The starting design was a 75-residue helical minibinder, modelled with its second and third helices lying against a response regulator receiver sensor signal transduction histidine kinase from Oscillatoriales.

Target sequence, possibly a single domain of the protein: MNQDIISSHSNLLIVDDEPDNIRVLSALLNQQGYYVRKAINAPMAMIAIESLKPDVILLDIRMPGVNGYELCRQLKSNLETHEIPIIFISALNQIEDIMQAFSAGGVDYITKPFKVDEVLARVKNQLTICNLKKKLMEQNQQLLQQN

Starting binder sequence: MKRLVKEVVKLLRELAEENPKDSEQLRMIAAGVDYQEDPLKTKEKLIKEVKKYWDFFDLEEGEDYNKVIDLIENA

The two are predicted to dock like this:
């Protein structure tokens, strides 16, 4: 049986202007078996997304130029990318930053410094939702073709 | 300097087409170099920027890297 429809590997994109943050997250997430890509600004992120749509984006809020909120709004306004779950990363745990993250369309939020268990749990949660949506879509298509 | 940046971006995109192994990363580097003009940018700053991106993507400083650096230095 061909299992190309059911992914056993998920691809993640980390967008953060600080290379050390990306190295930490990449090492952690690679150890889980995820395919991890990285970008340090919005233009690099857009190239990565166009090359291969990620299953989840980890997006730092504070970046020079186009910041994380602006990039998230751009992705959510595009029909080809608006479904990609975005988990924001912030150095500050202020209520205003959290509210802005969800208002921009983020689905979750991680604070720095990174707590391993928190990062893994939040990423796994969004990937689980993504995989369930894919399975439901496949089952609906199979039912339509049978009938 | 604006012209030099455009020539570096063009070279990086050409190298990306020629090198399937590193194509995504080279296109991303081209996007980064093209991003946001800096009127104070010098050849030295541009070289440092290219090296920063090469190191970030864990790319080898081989033939492609040398072509880009040579373009900047000889401009």
């Amino acid at each position: 049986m061909n299992q190309d429809i059911i992914s056993s590997h998920s691809n993640l994109l980390i967008v953060d202007d600080e290379p050390d943050n990306i190295r930490v997250l990449s090492a952690l997430l690679n150890q889980q078996g995820y395919y991890v890509r990285k970008a340090i600004n919005a233009p690099m992120a857009m190239i990565a997304i166009e090359s291969l749509k990620p299953d989840v984006i980890l997006l730092d809020i504070r970046m020079p130029g186009v910041n994380g909120y602006e990039l998230c709004r751009q992705l959510k306004s595009n029909l080809e990318t608006h479904e990609i779950p975005i988990i924001f990363i912030s150095a500050l745990n202020q209520i205003e930053d959290i509210m802005q993250a969800f208002s921009a369309g983020g689905v979750d939020y991680i604070t720095k410094p990174f707590k391993v268990d928190e990062v893994l749990a939040r990423v796994k949660n969004q990937l689980t939702i993504c995989n369930l949506k894919k399975k439901l879509m496949e089952q609906n298509q199979q039912l339509l073709q049978q009938n | 300097m604006k012209r030099l940046v455009k020539e570096v971006v063009k070279l990086l995109r050409e190298l990306a087409e020629e090198n399937p192994k590193d194509s995504e990363q080279l296109r991303m580097i081209a996007a980064g170099v093209d991003y946001q003009e800096d009127p104070l940018k010098t050849k030295e700053k541009l070289i440092k920027e290219v090296k920063k991106y090469w190191d970030f993507f864990d790319l080898e400083e081989g033939e492609d890297y040398n072509k880009v650096i040579d373009l900047i230095e000889n401009a």

At the centre of the interface, the binder's Met28, Tyr53 and Phe57 gathered around the target's Met44, and the binder's Phe56 rested against a patch including the target's Ile22 and Ile40. The binder's Glu24 and Asp58 formed salt bridges with the target's Arg37 and Lys38, respectively.

All structures and binding changes here were computed predictions, not measurements. Each mutant of the binder was made from, and compared with, the baseline, meaning the best design up to that point.

Isoleucine in place of Met28 was predicted to be highly detrimental to binding. Both side chains reached from helix 2 to the target's Met44, Ile47 and Ala48, so the contacts did not explain the loss. Branching near the backbone may have fitted this site poorly.

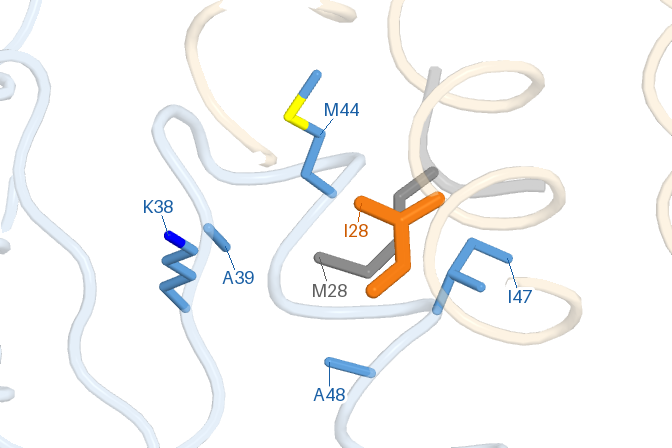
Isoleucine (orange) in place of Met28 (gray), with target residues in blue, including Met44, Ile47 and Ala48. Dashes in these pictures mark polar contacts in a single prediction; the text goes by what most predictions agree on, which may be fewer bonds.

The mutant with tyrosine in place of Met28 and valine in place of Ala31 was predicted to bind far worse than the baseline. The original pair had covered the target's Pro43, Met44, Ile47 and Ala48. The mutant could not be placed reliably, perhaps because of the added bulk.

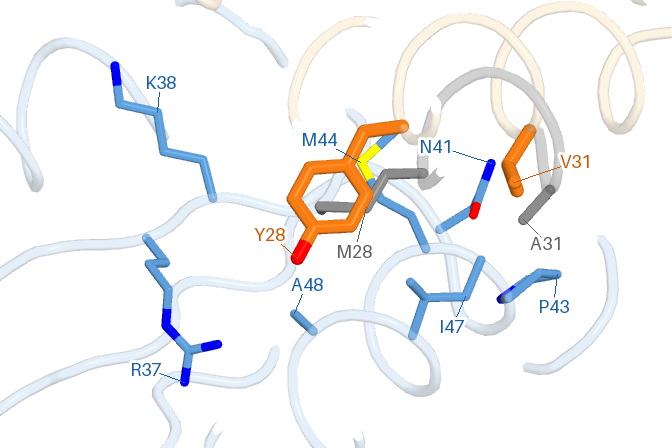
Tyrosine and valine in place of Met28 and Ala31, near the target's Pro43, Met44 and Ile47.

Serine in place of Gly32 was expected to strengthen the complex. Glycine had only grazed the target's Asn41 and Met44, whereas serine hydrogen-bonded to the first and packed against the second. A small polar side chain apparently filled unused space beside helix 2, and this mutant became the baseline.

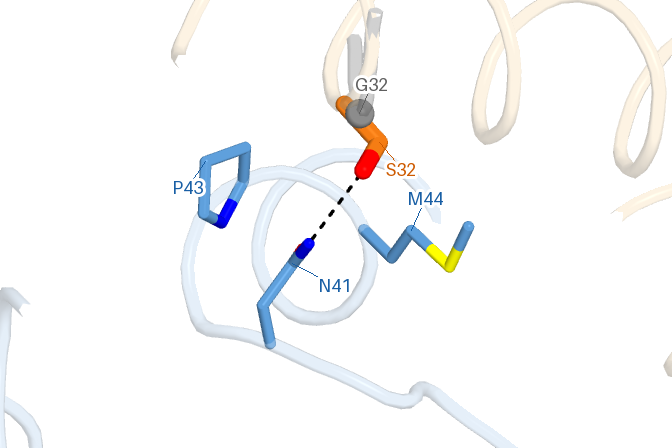
Serine in place of Gly32, with the target's Asn41, Pro43 and Met44.

Glutamate in place of Ser32, with glycine in place of Phe57, sharply reduced predicted binding and left the binder's position uncertain. The mutations removed both the hydroxyl bonded to the target's Asn41 and the ring lying against its Lys38 and Met44; either loss could have mattered.

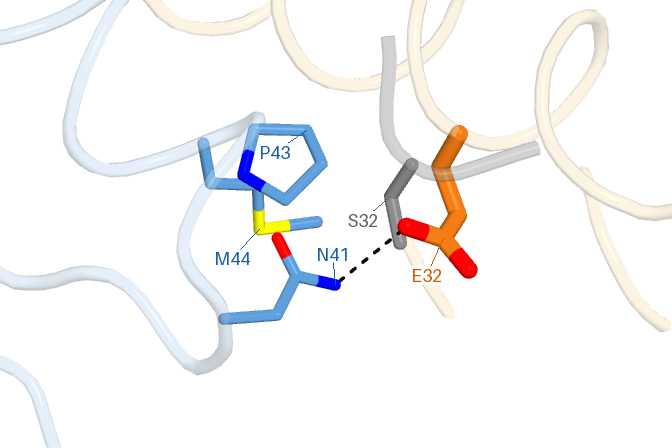
Glutamate in place of Ser32, with the target's Asn41, Pro43 and Met44.

Aspartate in place of Phe57, alone, signalled a large loss of predicted affinity. No dependable model of the complex emerged. The ring had covered the target's Lys38 and Met44, and a short carboxylate presumably could not replace that nonpolar surface, even with a lysine nearby.

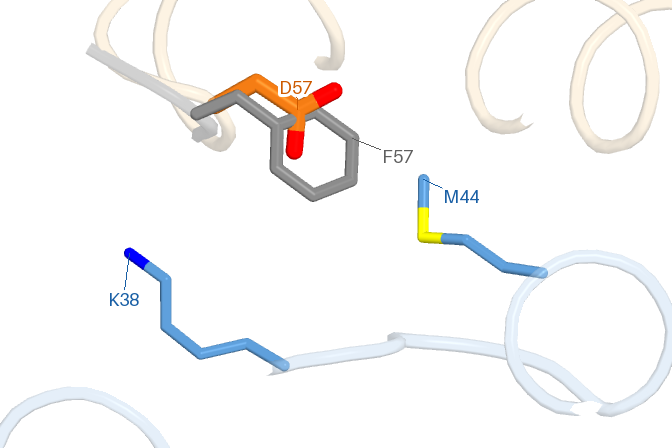
Aspartate in place of Phe57, beside the target's Lys38 and Met44.

With arginine in place of Glu24 and proline in place of Arg27, modelled binding was far weaker than the baseline's. The glutamate had paired with the target's Arg37, and the original arginine had touched the target's Ile47. The new arrangement was unresolved, but charge repulsion and disruption of helix 2 by proline were both plausible causes.

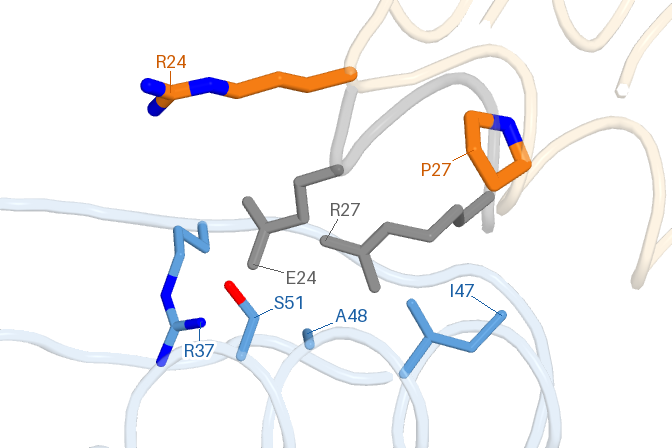
Arginine and proline in place of Glu24 and Arg27, near the target's Arg37, Ile47 and Ser51.

Tyrosine in place of Ser32, with serine in place of Tyr35, was computed to be detrimental. The new tyrosine still touched the target's Met44 but made no hydrogen bond to its Asn41. The new serine lost both the packing against the target's Pro43 and the hydrogen bond to its Val66 backbone, probably for lack of reach.

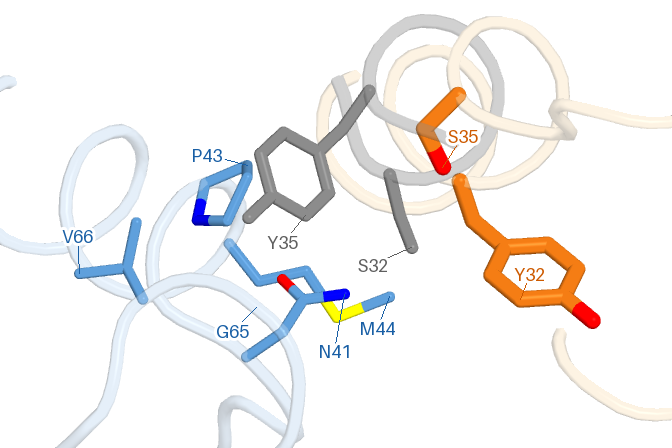
Tyrosine and serine in place of Ser32 and Tyr35, with the target's Asn41, Pro43, Met44 and Val66.

The mutant carrying tryptophan in place of Met28 and tyrosine in place of Phe56 was judged far worse in predicted binding. Both mutations enlarged residues already well packed, against the target's Met44 and Ile40 respectively. Crowding was a reasonable inference, although no trustworthy structure showed it.

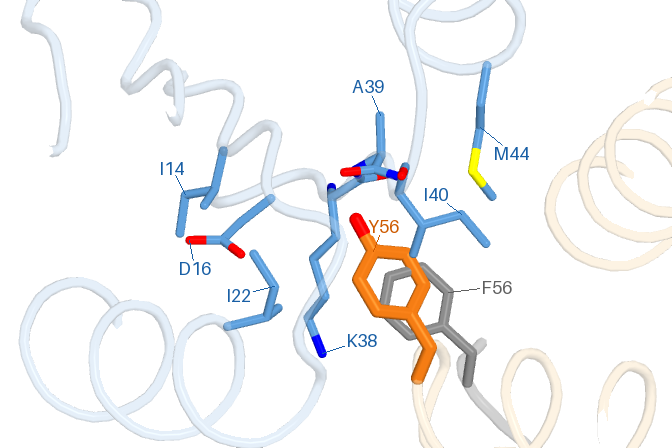
Tyrosine in place of Phe56, amid target residues including Ile22, Lys38 and Ile40.

Asparagine in place of Glu24 was expected to weaken the complex greatly. The amide kept a hydrogen bond to the target's Ser51 but lost the salt bridge to its Arg37. This single mutation suggested that polarity was insufficient without glutamate's charge and reach.

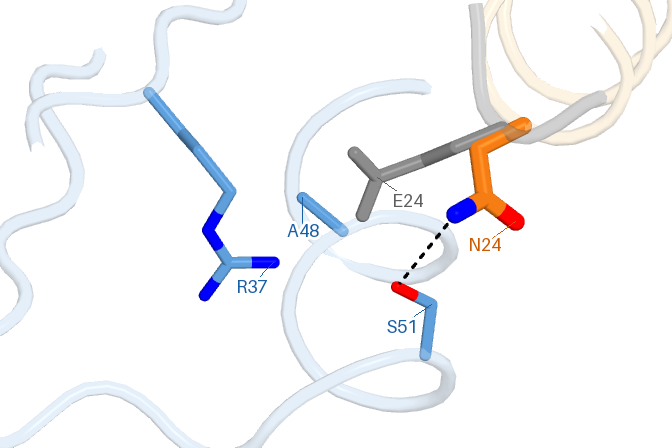
Asparagine in place of Glu24, with the target's Arg37, Ala48 and Ser51.

Asparagine in place of Glu24, now with isoleucine in place of Phe56, also cut predicted binding severely, and the new contacts could not be established. Since the asparagine had been so costly alone, little could be concluded about losing the ring beside the target's Ile22 and Ile40.

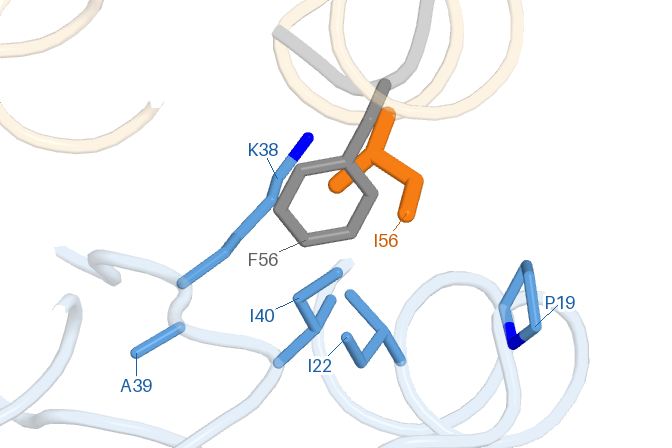
Isoleucine in place of Phe56, near the target's Ile22, Lys38 and Ile40.

Glutamine in place of Met28, with leucine in place of Phe56, pointed to a gain in predicted affinity. Unbranched like methionine, glutamine still lay against the target's Met44 and Ile47, and it added hydrogen bonds to the target backbone at Lys38 and Met44. Leucine preserved the packing against the target's Ile22 and Ile40 and the backbone hydrogen bond to its Lys38, while also reaching its Met44. The two contributions could not be separated, and both mutations entered the baseline.

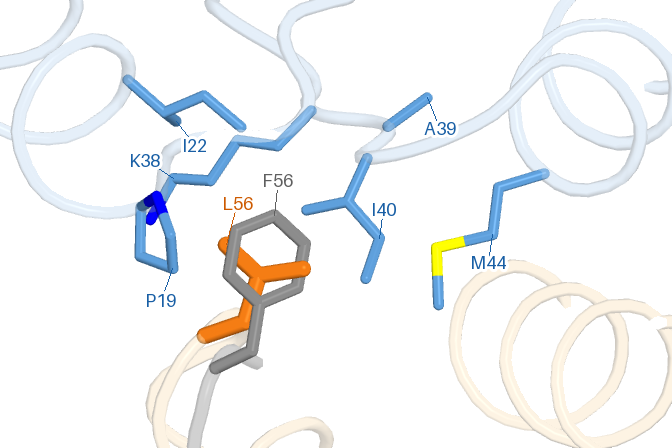
Leucine in place of Phe56, with the target's Ile22, Lys38, Ile40 and Met44.

With isoleucine in place of Ser32 and methionine in place of Tyr35, the binder was predicted to hold the target far more weakly. The hydrogen bonds to the target's Asn41 and Val66 disappeared, and the binder shifted, bringing the isoleucine onto the target's Ile40 and leaving the methionine in only glancing contact. The two hydroxyls may have helped keep helix 2 in register.

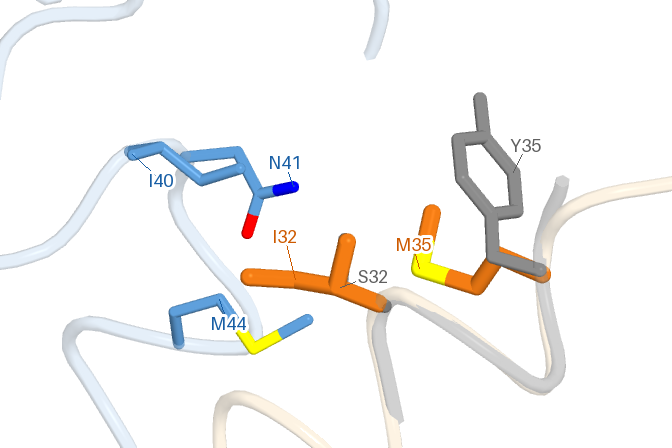
Isoleucine and methionine in place of Ser32 and Tyr35, with the old binder laid onto the new pose beside the target's Ile40, Asn41 and Met44.

Glutamate in place of Lys45, on helix 3, was unfavorable for predicted binding. Neither residue made steady contact with the target. A hydrogen bond to the target's Ser51 passed from the binder's Glu24 to its Arg27, but this did not clearly explain the decline.

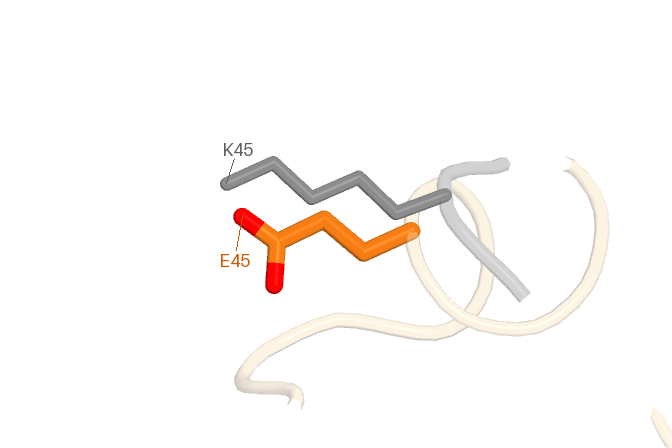
Glutamate in place of Lys45, with no target residue close enough to draw.

The mutant with aspartate in place of Glu24 and tyrosine in place of Ile29 fell far below the baseline in computed binding, and its orientation was uncertain. Aspartate kept the charge but may have been too short to reach the target's Arg37. Alternatively, tyrosine may have crowded a site where isoleucine had only brushed the target's Met44.

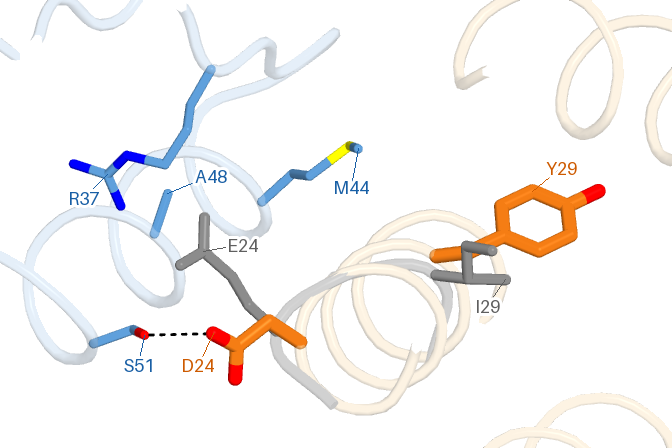
Aspartate and tyrosine in place of Glu24 and Ile29, near the target's Arg37, Met44 and Ser51.

Methionine in place of Ile29, with tryptophan in place of Phe57, was expected to weaken the complex substantially. Methionine, like isoleucine, scarcely met the target, and tryptophan retained the contacts with the target's Lys38 and Met44. The binder's Leu56 did lose touch with that Met44, but the contacts hardly accounted for so large a drop.

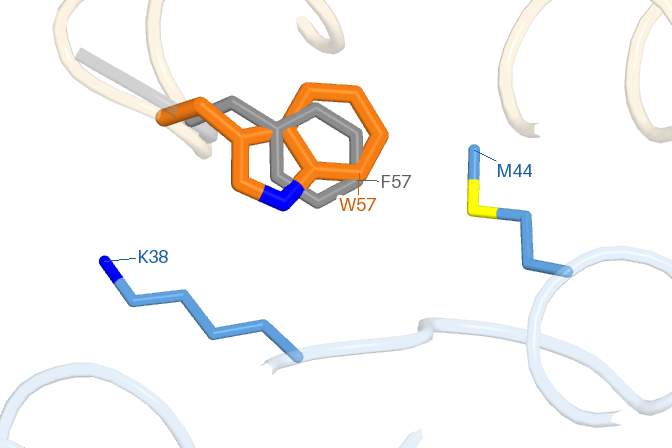
Tryptophan in place of Phe57, beside the target's Lys38 and Met44.

Lysine in place of Arg3, with glutamate in place of Asp70, reduced predicted binding. These charge-preserving mutations lay on helices 1 and 4 and had no lasting target contact before or after, so the interface offered no explanation.

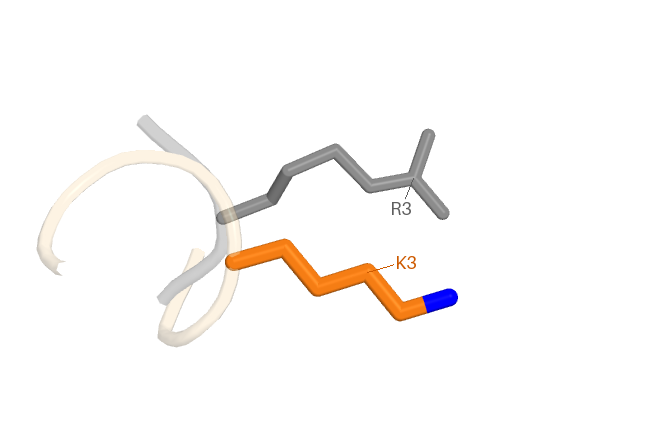
Lysine in place of Arg3, with no target residue near enough to show.

Lysine in place of Pro39, with serine in place of Asp55, brought a predicted affinity gain. Binder position 39 engaged the target in neither form, but the serine, on helix 3, made a hydrogen bond to the target's Arg23 that aspartate had not. That bond was a plausible cause, although an effect of replacing the proline could not be excluded. Both mutations were carried forward.

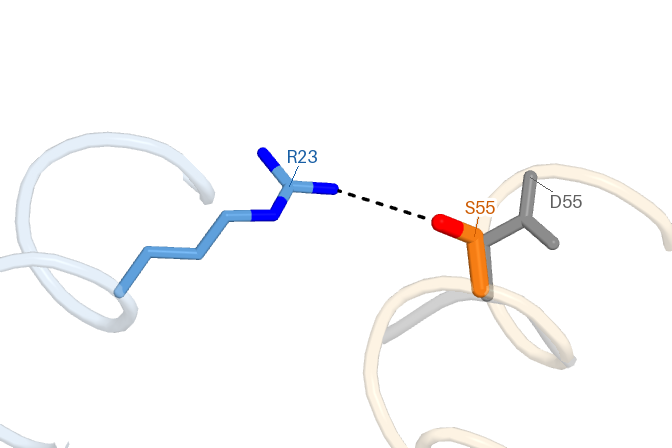
Serine in place of Asp55, with the target's Arg23.

With alanine in place of the binder's Ile47 and leucine in place of Tyr53, mutant and baseline were predicted to bind about equally. The first site had no steady target contact, while leucine, like tyrosine, rested against the target's Ile40 and Met44. Nonpolar packing seemed to suffice there without a ring, and the baseline was retained.

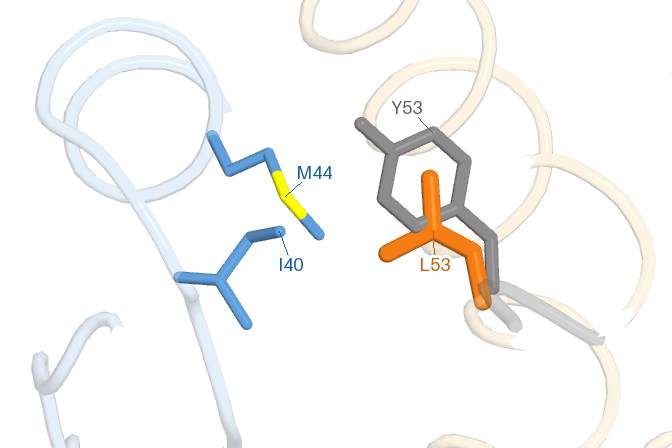
Leucine in place of Tyr53, with the target's Ile40 and Met44.

The best design overall thus carried glutamine in place of Met28, serine in place of Gly32, lysine in place of Pro39, serine in place of Asp55 and leucine in place of Phe56. Its predicted binding was far better than that of the starting design, and its interface was modelled with confidence.

Final binder sequence: MKRLVKEVVKLLRELAEENPKDSEQLRQIAASVDYQEDKLKTKEKLIKEVKKYWSLFDLEEGEDYNKVIDLIENA

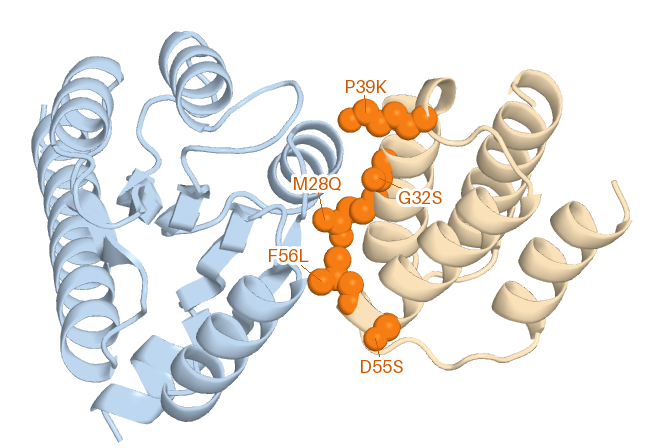
The final complex, with the target pale blue, the binder pale orange and the side chains that differ from the start as orange spheres.

Against this target, the predictions favored a close-fitting nonpolar core with well-placed polar partners. On binder helix 2, this meant glutamate at 24 for the target's Arg37, an unbranched side chain such as glutamine at 28 for its Met44 and nearby backbone, a small serine at 32 for its Asn41, and tyrosine at 35 for its Pro43 and Val66. On binder helix 3, it meant tyrosine or leucine at 53, leucine at 56 and phenylalanine at 57, together covering the target's Ile22, Ile40 and Met44. Beside them, the binder's Ser55 bonded to the target's Arg23, and the binder's Asp58, never varied, paired with the target's Lys38.

The predictions most directly disfavored asparagine at binder position 24, isoleucine at 28 and aspartate at 57. Paired mutations argued, less conclusively, against larger rings at 28, 56 and 57, bulky residues at 32, loss of the tyrosine at 35 and proline at 27.